# A nanobody against a Lactococcus NUMOD-like domain protein

The starting design was a nanobody (VHH) that lay across a strand and a neighboring helix of its target, a DNA endonuclease I-HmuI-like NUMOD-like domain-containing protein from Lactococcus. Nothing was measured experimentally: all structures and effects on binding were computational predictions.

Target sequence, possibly one domain of the protein: MAWSKESREKQSNRFLNPFKVIDYRGEVIAVYKNSVQAEKDGFQSNAIRQVLNGRAKSHKGFTFERISVDEYLEYIGEE

Starting nanobody: EVQLVESGGGVVQPGGSLRLSCVASRIDLSTRNIAWYRQTPGNQRDWLATILSSGTKIYADSVKGRFTVSRDNAKNTVYLQMNSLRPEDTALYYCRDIIDGYWGQGTLVTVSS

This is the structural model for those sequences.
Amino acid sequence: MAWSKESREKQSNRFLNPFKVIDYRGEVIAVYKNSVQAEKDGFQSNAIRQVLNGRAKSHKGFTFERISVDEYLEYIGEE
Amino acid sequence: EVQLVESGGGVVQPGGSLRLSCVASRIDLSTRNIAWYRQTPGNQRDWLATILSSGTKIYADSVKGRFTVSRDNAKNTVYLQMNSLRPEDTALYYCRDIIDGYWGQGTLVTVSS
């Protein structure tokens, strides 16, 4: 029996640790509430962590920066 | 082979609107992060908007409030609704699968009086 999309989304929302995805020009092109959300889109959470920690320069040609929860909500249009 | 095809470009007067389409073959856009970019001659491609697989949408400051990205999973299509167009919006517009790096061929938008 397949798990519901809603149940998986509720689990992923439990741990807000947001970050932004930055392209080669320095533009923010995506934001994620946590690394689980980013893995669903094809990023690797360990690779993201290595870039966030300064141990790698990029992952898939992108860089990443932590953002506050308030900053995350501004990006997605929730305040 | 994966193919992204943009359409809906054309000539429009300032203040007008256009809706661009990005249709995919060989990939399911409902599971993909799709971004819109534009390019003028001699310049790098500028990011405009992204729609994540979750449905979350983010926009460059230059187009916030004027452009809206959306997805129709039944048609395997992502749209860019462009309102209040200005001459500086004249460019070749591309969609992109940002994770795997696929690009379309582009659709031309010309905004002129």
């Amino acid at each position: 029996m397949a798990w519901s999309k809603e149940s998986r989304e509720k689990q992923s929302n439990r741990f807000l640790n947001p970050f932004k995805v930055i392209d080669y020009r320095g533009e923010v092109i995506a934001v994620y509430k946590n690394s689980v959300q980013a893995e669903k889109d094809g990023f690797q959470s360990n690779a993201i962590r290595q870039v966030l920690n300064g141990r790698a320069k990029s992952h898939k040609g992108f860089t990443f920066e932590r953002i506050s929860v308030d900053e995350y909500l501004e990006y997605i249009g929730e305040e | 082979e994966v193919q992204l095809v943009e359409s809906g470009g054309g000539v429009v007067q300032p203040g007008g609107s256009l809706r661009l389409s990005c249709v995919a073959s060989r990939i399911d856009l409902s599971t993909r992060n799709i971004a819109w970019y534009r390019q003028t001659p001699g310049n790098q491609r500028d990011w405009l908007a992204t729609i994540l697989s979750s449905g979350t949408k983010i926009y460059a400051d230059s187009v916030k409030g004027r452009f809206t990205v959306s997805r129709d999973n039944a048609k395997n299509t992502v749209y860019l609704q462009m309102n209040s167009l200005r001459p500086e919006d004249t460019a070749l517009y591309y969609c992109r699968d940002i994770i795997d790096g696929y690009w379309g061929q582009g659709t031309l938008v010309t905004v002129s009086s």

Residues are numbered sequentially along each chain, without an antibody scheme. In the binder's CDR1, Asn33 hydrogen-bonded to target Tyr32 and Asp41. CDR2 followed the target strand from Ile29 to Tyr32, with binder Thr50 bonding to its backbone, Leu52 and Ile58 resting against it, and Ser53 reaching Asp41 on the helix. In CDR3, Ile98 and Ile99 covered a patch that included target Phe43 and Phe62, while the framework met target Arg25, Val28 and Ile29.

Each variant was made from, and compared with, the best design so far, called the parent sequence.

## The CDR2 loop

The first mutation, S54R, was expected to hurt binding. Binder Ser54 had only grazed target Gln37, and with arginine there the model could not place the nanobody reliably. So slight an original contact did not explain the setback.

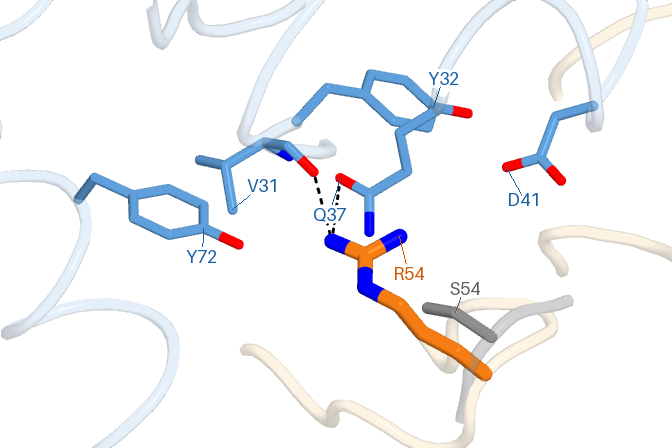
S54R near target Gln37 and Asp41, with the old side chain gray, the new one orange and target residues blue. These views use one predicted model apiece and draw its polar contacts as dashes; a bond that most other predictions lack is treated as absent in the text.

S53W made the nanobody far less likely to bind, by the model. Binder Ser53 had hydrogen-bonded to target Asp41, whereas the tryptophan variant had no dependable binding position. A large ring probably could not reproduce the short reach of the hydroxyl.

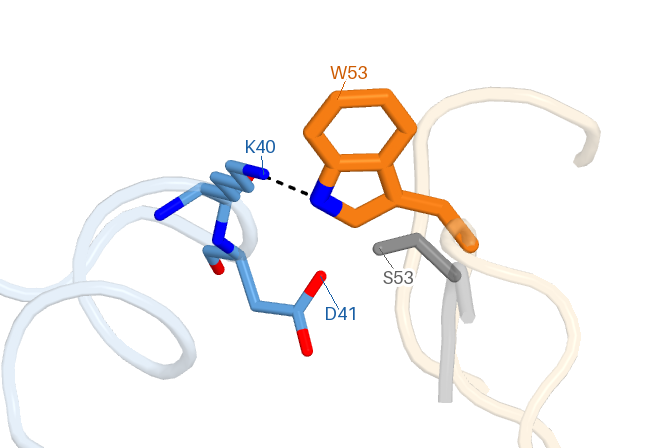
S53W with target Lys40 and Asp41.

L52T was expected to help, and this variant became the parent sequence. Threonine kept leucine's contact with target Tyr32. Elsewhere, binder Trp47 gained a contact with target Glu27 and Ile58 one with target Ile76, although Asn33 lost its hydrogen bond to target Asp41. The shorter side chain may have let the whole surface settle differently.

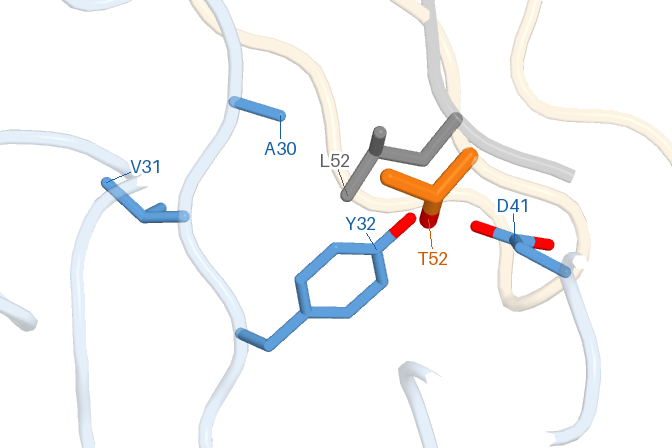
L52T beside target Ala30, Val31, Tyr32 and Asp41.

With S53R, binding became much less likely in the model. In this parent, binder Ser53 bonded to target Asp41 through both backbone and side-chain contacts; the variant could not be docked with confidence. Arginine offered a complementary charge, but together with the tryptophan result, this suggested that the site had little room.

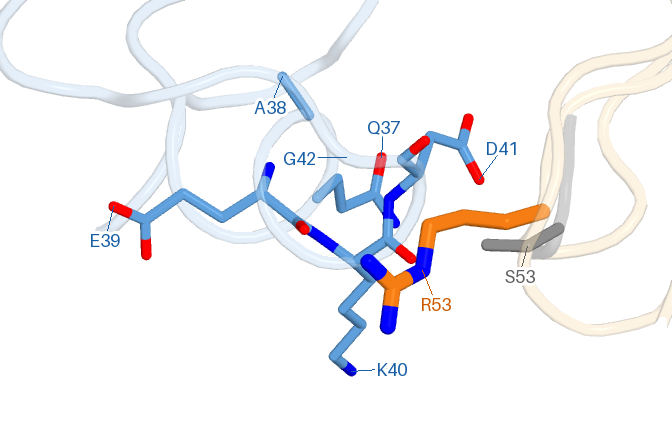
S53R laid onto the earlier design's pose, near target Gln37, Lys40 and Asp41.

## The target strand and the surface beside Asp41

I58V, in CDR2, was expected to hurt considerably. Binder Ile58 had bridged target Ile29 and Ala30 on the strand and Tyr75 and Ile76 on a helix. Valine left the placement uncertain, suggesting that this parent had little tolerance for losing even one carbon there.

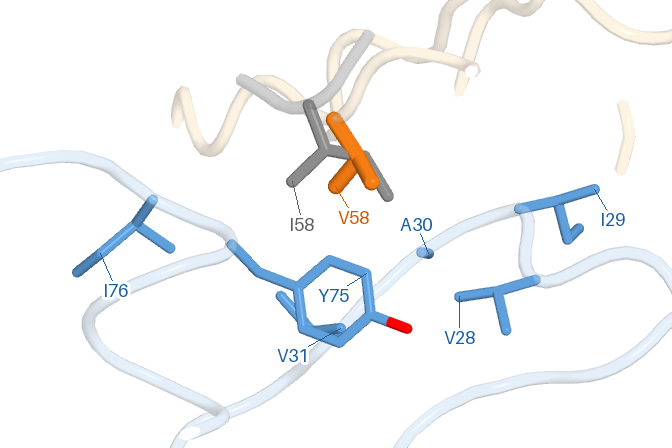
I58V among target Ile29, Ala30, Tyr75 and Ile76.

The CDR1 variant N33D was far less likely to bind, by the model. Binder Asn33 had hydrogen-bonded to target Tyr32 while lying against Asp41, and no reliable complex emerged with aspartate. The shape hardly changed, so repulsion between neighboring carboxylates was a plausible cause.

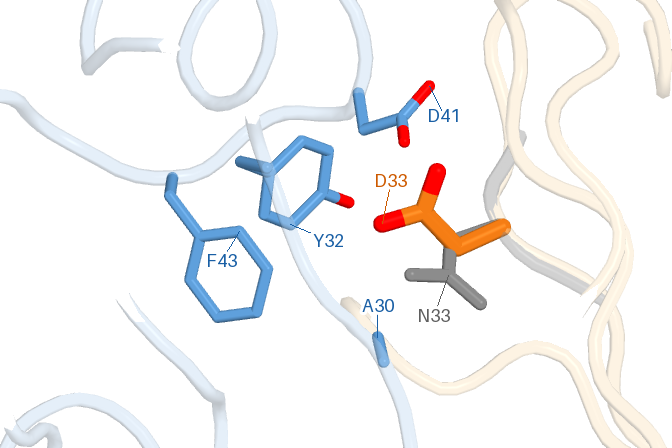
N33D laid onto the earlier design's pose, with target Tyr32, Asp41 and Phe43.

Pairing R32K with I58V was also expected to hurt badly. Binder Arg32 had only brushed target Asp41, while Ile58 had spanned strand and helix; the variant's position was unresolved. Since I58V alone had done much the same, little could be inferred about the lysine.

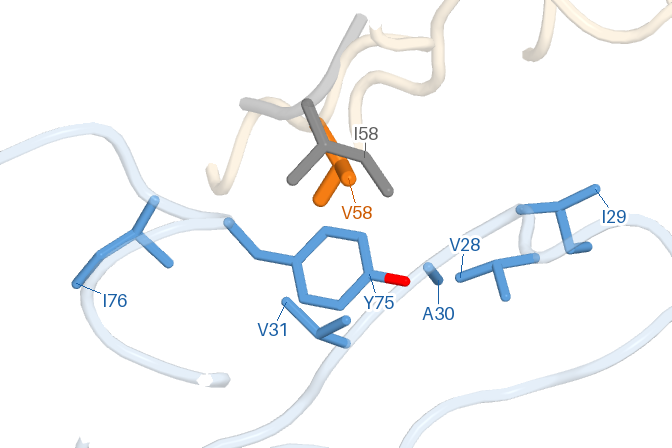
I58V from the double variant, with target Ile29, Ala30, Tyr75 and Ile76.

N33E sharply lowered the modelled likelihood of binding. No trustworthy arrangement replaced the one in which binder Asn33 bonded to target Tyr32. Glutamate reached farther than aspartate but presumably still brought negative charge too near target Asp41.

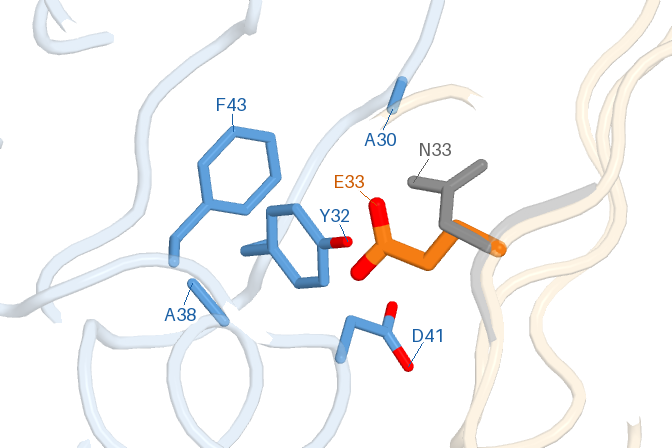
N33E laid onto the earlier design's pose, near target Ala30, Tyr32, Asp41 and Phe43.

Together, T31Y and I58Q were expected to do substantial harm. Binder Thr31 had sat at the fringe by target Lys40 and Asp41, and Ile58 on a largely nonpolar surface. The variant found no convincing fit. A polar amide may have suited that surface poorly, though the added tyrosine could also have contributed.

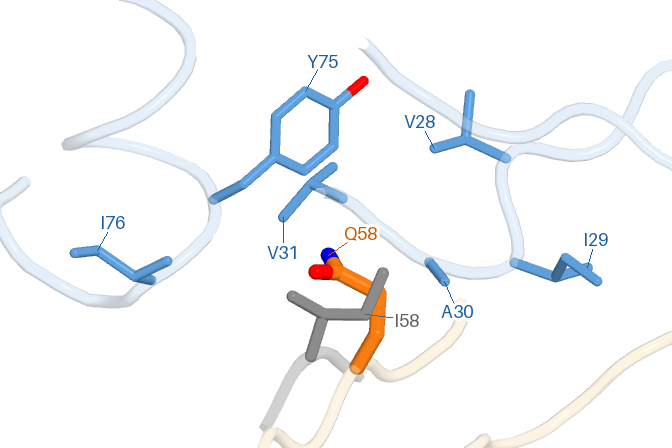
I58Q with target Val28, Ile29, Ala30, Tyr75 and Ile76.

The model judged N33R with I99V much less likely to bind. The mutations replaced binder Asn33, the partner of target Tyr32, and shortened Ile99, which had touched target Asp41, Gly42, Phe43 and Lys60. The resulting complex was too uncertain to interpret. A positive charge near Asp41 was evidently not enough, but neither mutation was tested alone.

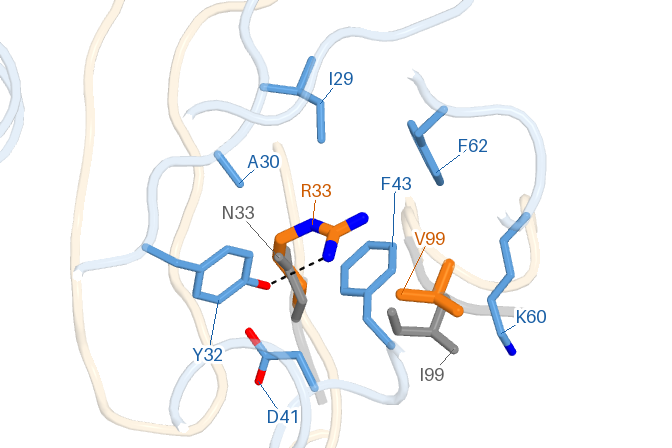
N33R and I99V with target Tyr32, Asp41, Phe43 and Lys60.

N33L with I34V was expected to help greatly, and the pair was carried into a new parent sequence. Binder Leu33 gave up the hydrogen bond to target Tyr32 and nestled against Ala30, Asp41 and Phe43, while Ile99 lost contact with target Asp41. Neither residue at binder position 34 touched the target consistently. Nonpolar packing by leucine was an attractive explanation, though valine might have contributed from within the nanobody.

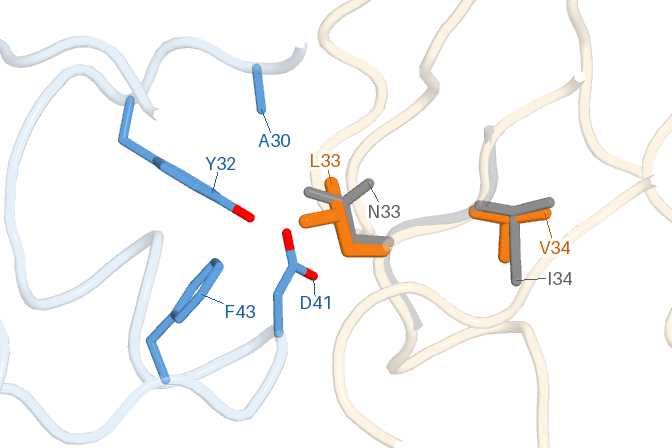
N33L and I34V, with target Ala30, Tyr32, Asp41 and Phe43.

Combining T52S and I58A left the nanobody far less likely to bind, by the model. Binder Thr52 had rested on target Tyr32, but serine merely skimmed Asp41. Alanine kept only faint contact with target Ile29 and Tyr75, where Ile58 had also covered Val28 and Ala30, and binder Thr56 lost target Ile76. Shrinking both side chains probably removed too much packing.

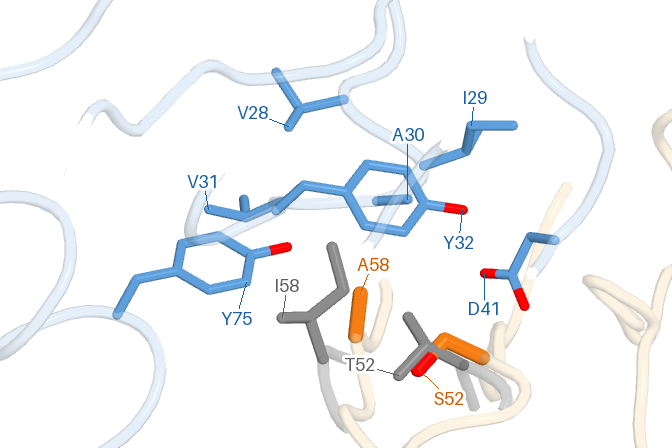
T52S and I58A with target Ile29, Ala30, Tyr32, Asp41 and Tyr75.

## The interface rim and the CDR3 patch

S54E with K57D was expected to make little difference, and the parent sequence was retained. Binder Ser54 had hydrogen-bonded to target Gln37; glutamate instead leaned on Gln37 and formed a salt bridge with Lys40. Binder position 57 remained marginal to target Tyr75 and Ile76. The new ion pair may simply have offset the lost bond.

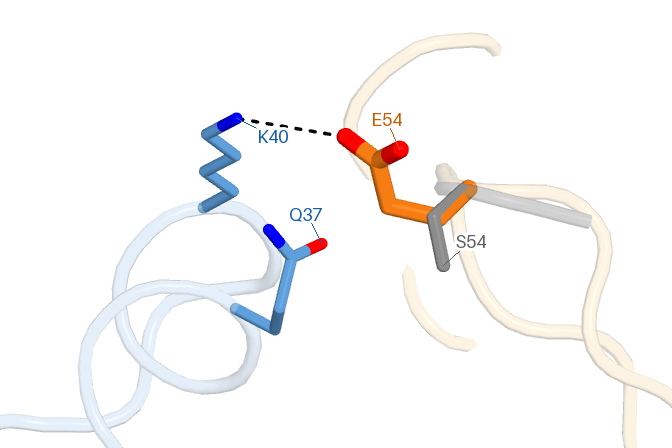
S54E beside target Gln37 and Lys40.

I58V, tried on the current parent, was about as likely to bind as that parent in the model and was not kept. Valine retained target Ile29 and Ala30, and exchanged Val28 and Tyr75 for Val31. Binder Leu33 lost target Ala30, and Thr56 lost target Ile76. The contrast with the earlier result suggested that the changes at binder positions 33 and 34 had made the interface more forgiving.

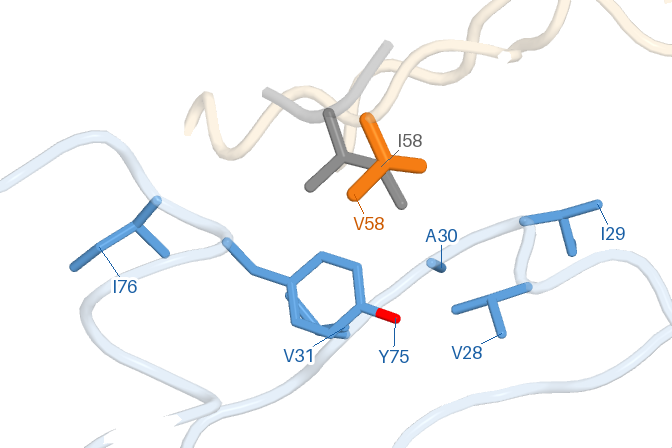
I58V with target Val28, Ile29, Ala30, Val31 and Tyr75.

L33I and I99V together were expected neither to help nor to hurt, and were set aside. Binder Ile33 kept only target Asp41 among leucine's partners, whereas Val99 preserved the contacts with target Gly42, Phe43 and Lys60. The Trp47 contact with target Glu27 and the Ser54 bond to target Gln37 disappeared. Nonpolar character seemed to matter more here than exact shape.

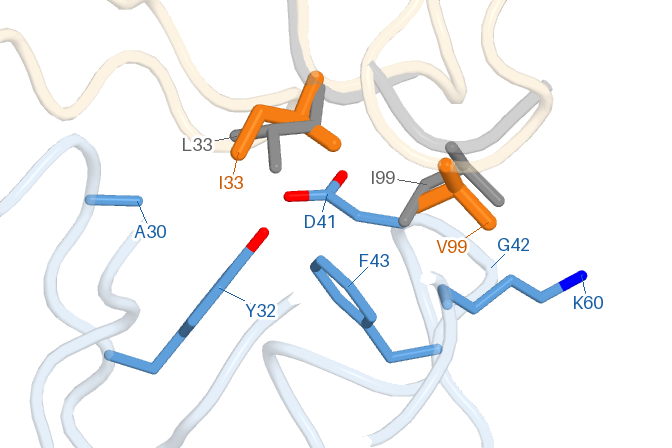
L33I and I99V with target Ala30, Asp41, Gly42, Phe43 and Lys60.

For R32H with I98T, the model indicated a much lower chance of binding. Binder position 32 still only grazed target Asp41, and Thr98 touched target Phe62 as isoleucine had, though Trp47 lost target Glu27. These small differences did not account for the size of the effect, which could have come from either mutation.

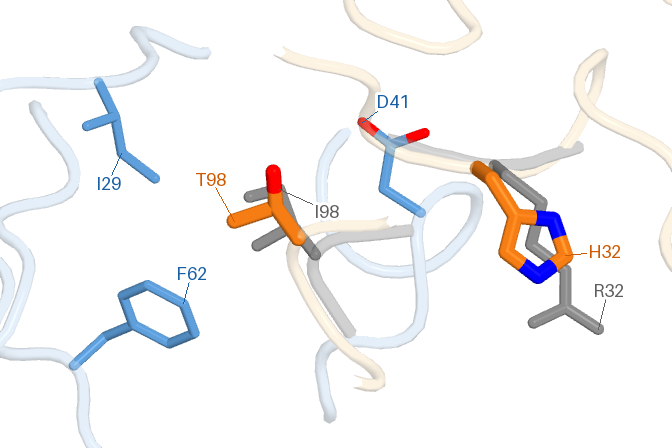
R32H and I98T with target Ile29, Asp41 and Phe62.

T31D with S54R left the expected binding essentially unchanged, so the parent sequence stood. Binder Asp31, like threonine, stayed peripheral to target Lys40 and Asp41. Arg54 preserved serine's hydrogen bond to target Gln37 and lay against Lys40 despite their like charges. Its tolerance here, unlike in the starting design, could have reflected the different parent or the accompanying aspartate.

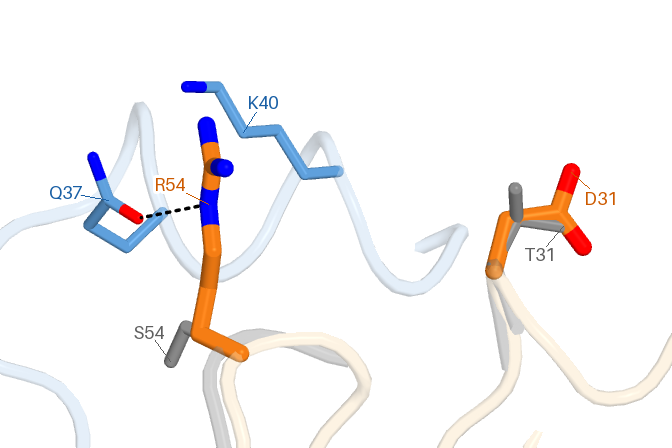
T31D and S54R with target Gln37 and Lys40.

I99D was expected to hurt severely. Aspartate formed a salt bridge with target Lys60 but abandoned isoleucine's packing against Gly42 and Phe43. Binder Ile98 picked up those two residues and Tyr37 gained a hydrogen bond to target Asp23, while Leu33 lost target Ala30. The new bonds apparently could not repay the cost of putting a charge on this largely nonpolar patch.

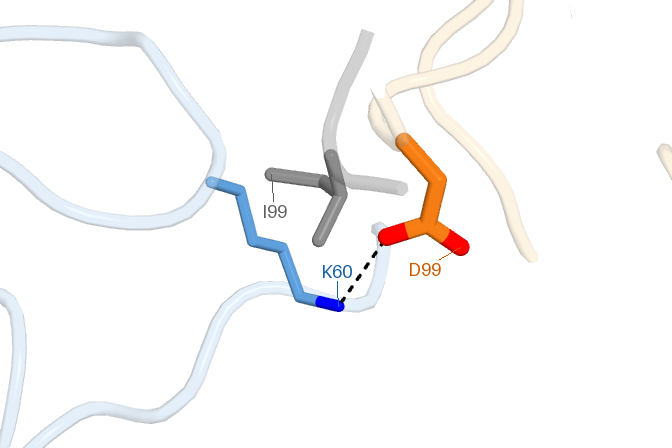
I99D and target Lys60, with the old binder laid onto the new pose.

## What the target wanted from a binder

The best design overall carried N33L, I34V and L52T. By the model, it was far more likely to bind than the starting nanobody, and its interface was predicted with confidence.

Final nanobody: EVQLVESGGGVVQPGGSLRLSCVASRIDLSTRLVAWYRQTPGNQRDWLATITSSGTKIYADSVKGRFTVSRDNAKNTVYLQMNSLRPEDTALYYCRDIIDGYWGQGTLVTVSS

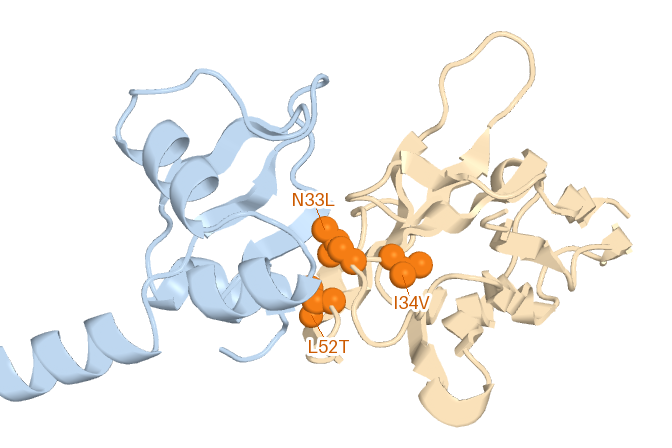
The final complex, with the target pale blue, the binder pale orange and side chains that differ from the start as orange spheres.

The predictions favored nonpolar side chains at the center of the interface. Binder position 33 suited leucine, or isoleucine, accompanied by Val34, facing the surface formed by target Ala30, Asp41 and Phe43. Position 99 suited isoleucine or valine against target Gly42 and Phe43, with Ile98 alongside on Phe62. At position 58, isoleucine was the most dependable cover for the target strand and Tyr75, with valine tolerated only in the later parent.

Along CDR2, the predictions favored compact hydroxyl-bearing residues: Thr52 against target Tyr32 and Ser53 bonded to target Asp41. Binder Thr50 held the backbone of target Ile29, and framework Arg45, Asp46 and Trp47 engaged the stretch from target Arg25 to Ile29, although these four were never varied. Rim positions 31, 54 and 57 accepted charges in paired mutations of the final design, without predicted benefit.

The changes to avoid, according to the predictions, were bulk at binder position 53, acidic residues at 33 or 99, and shrinking 52 and 58 together. Variants with Arg33, Gln58 or Thr98 also fared poorly, though each carried a second mutation. On this target, an added salt bridge was no predicted substitute for nonpolar packing.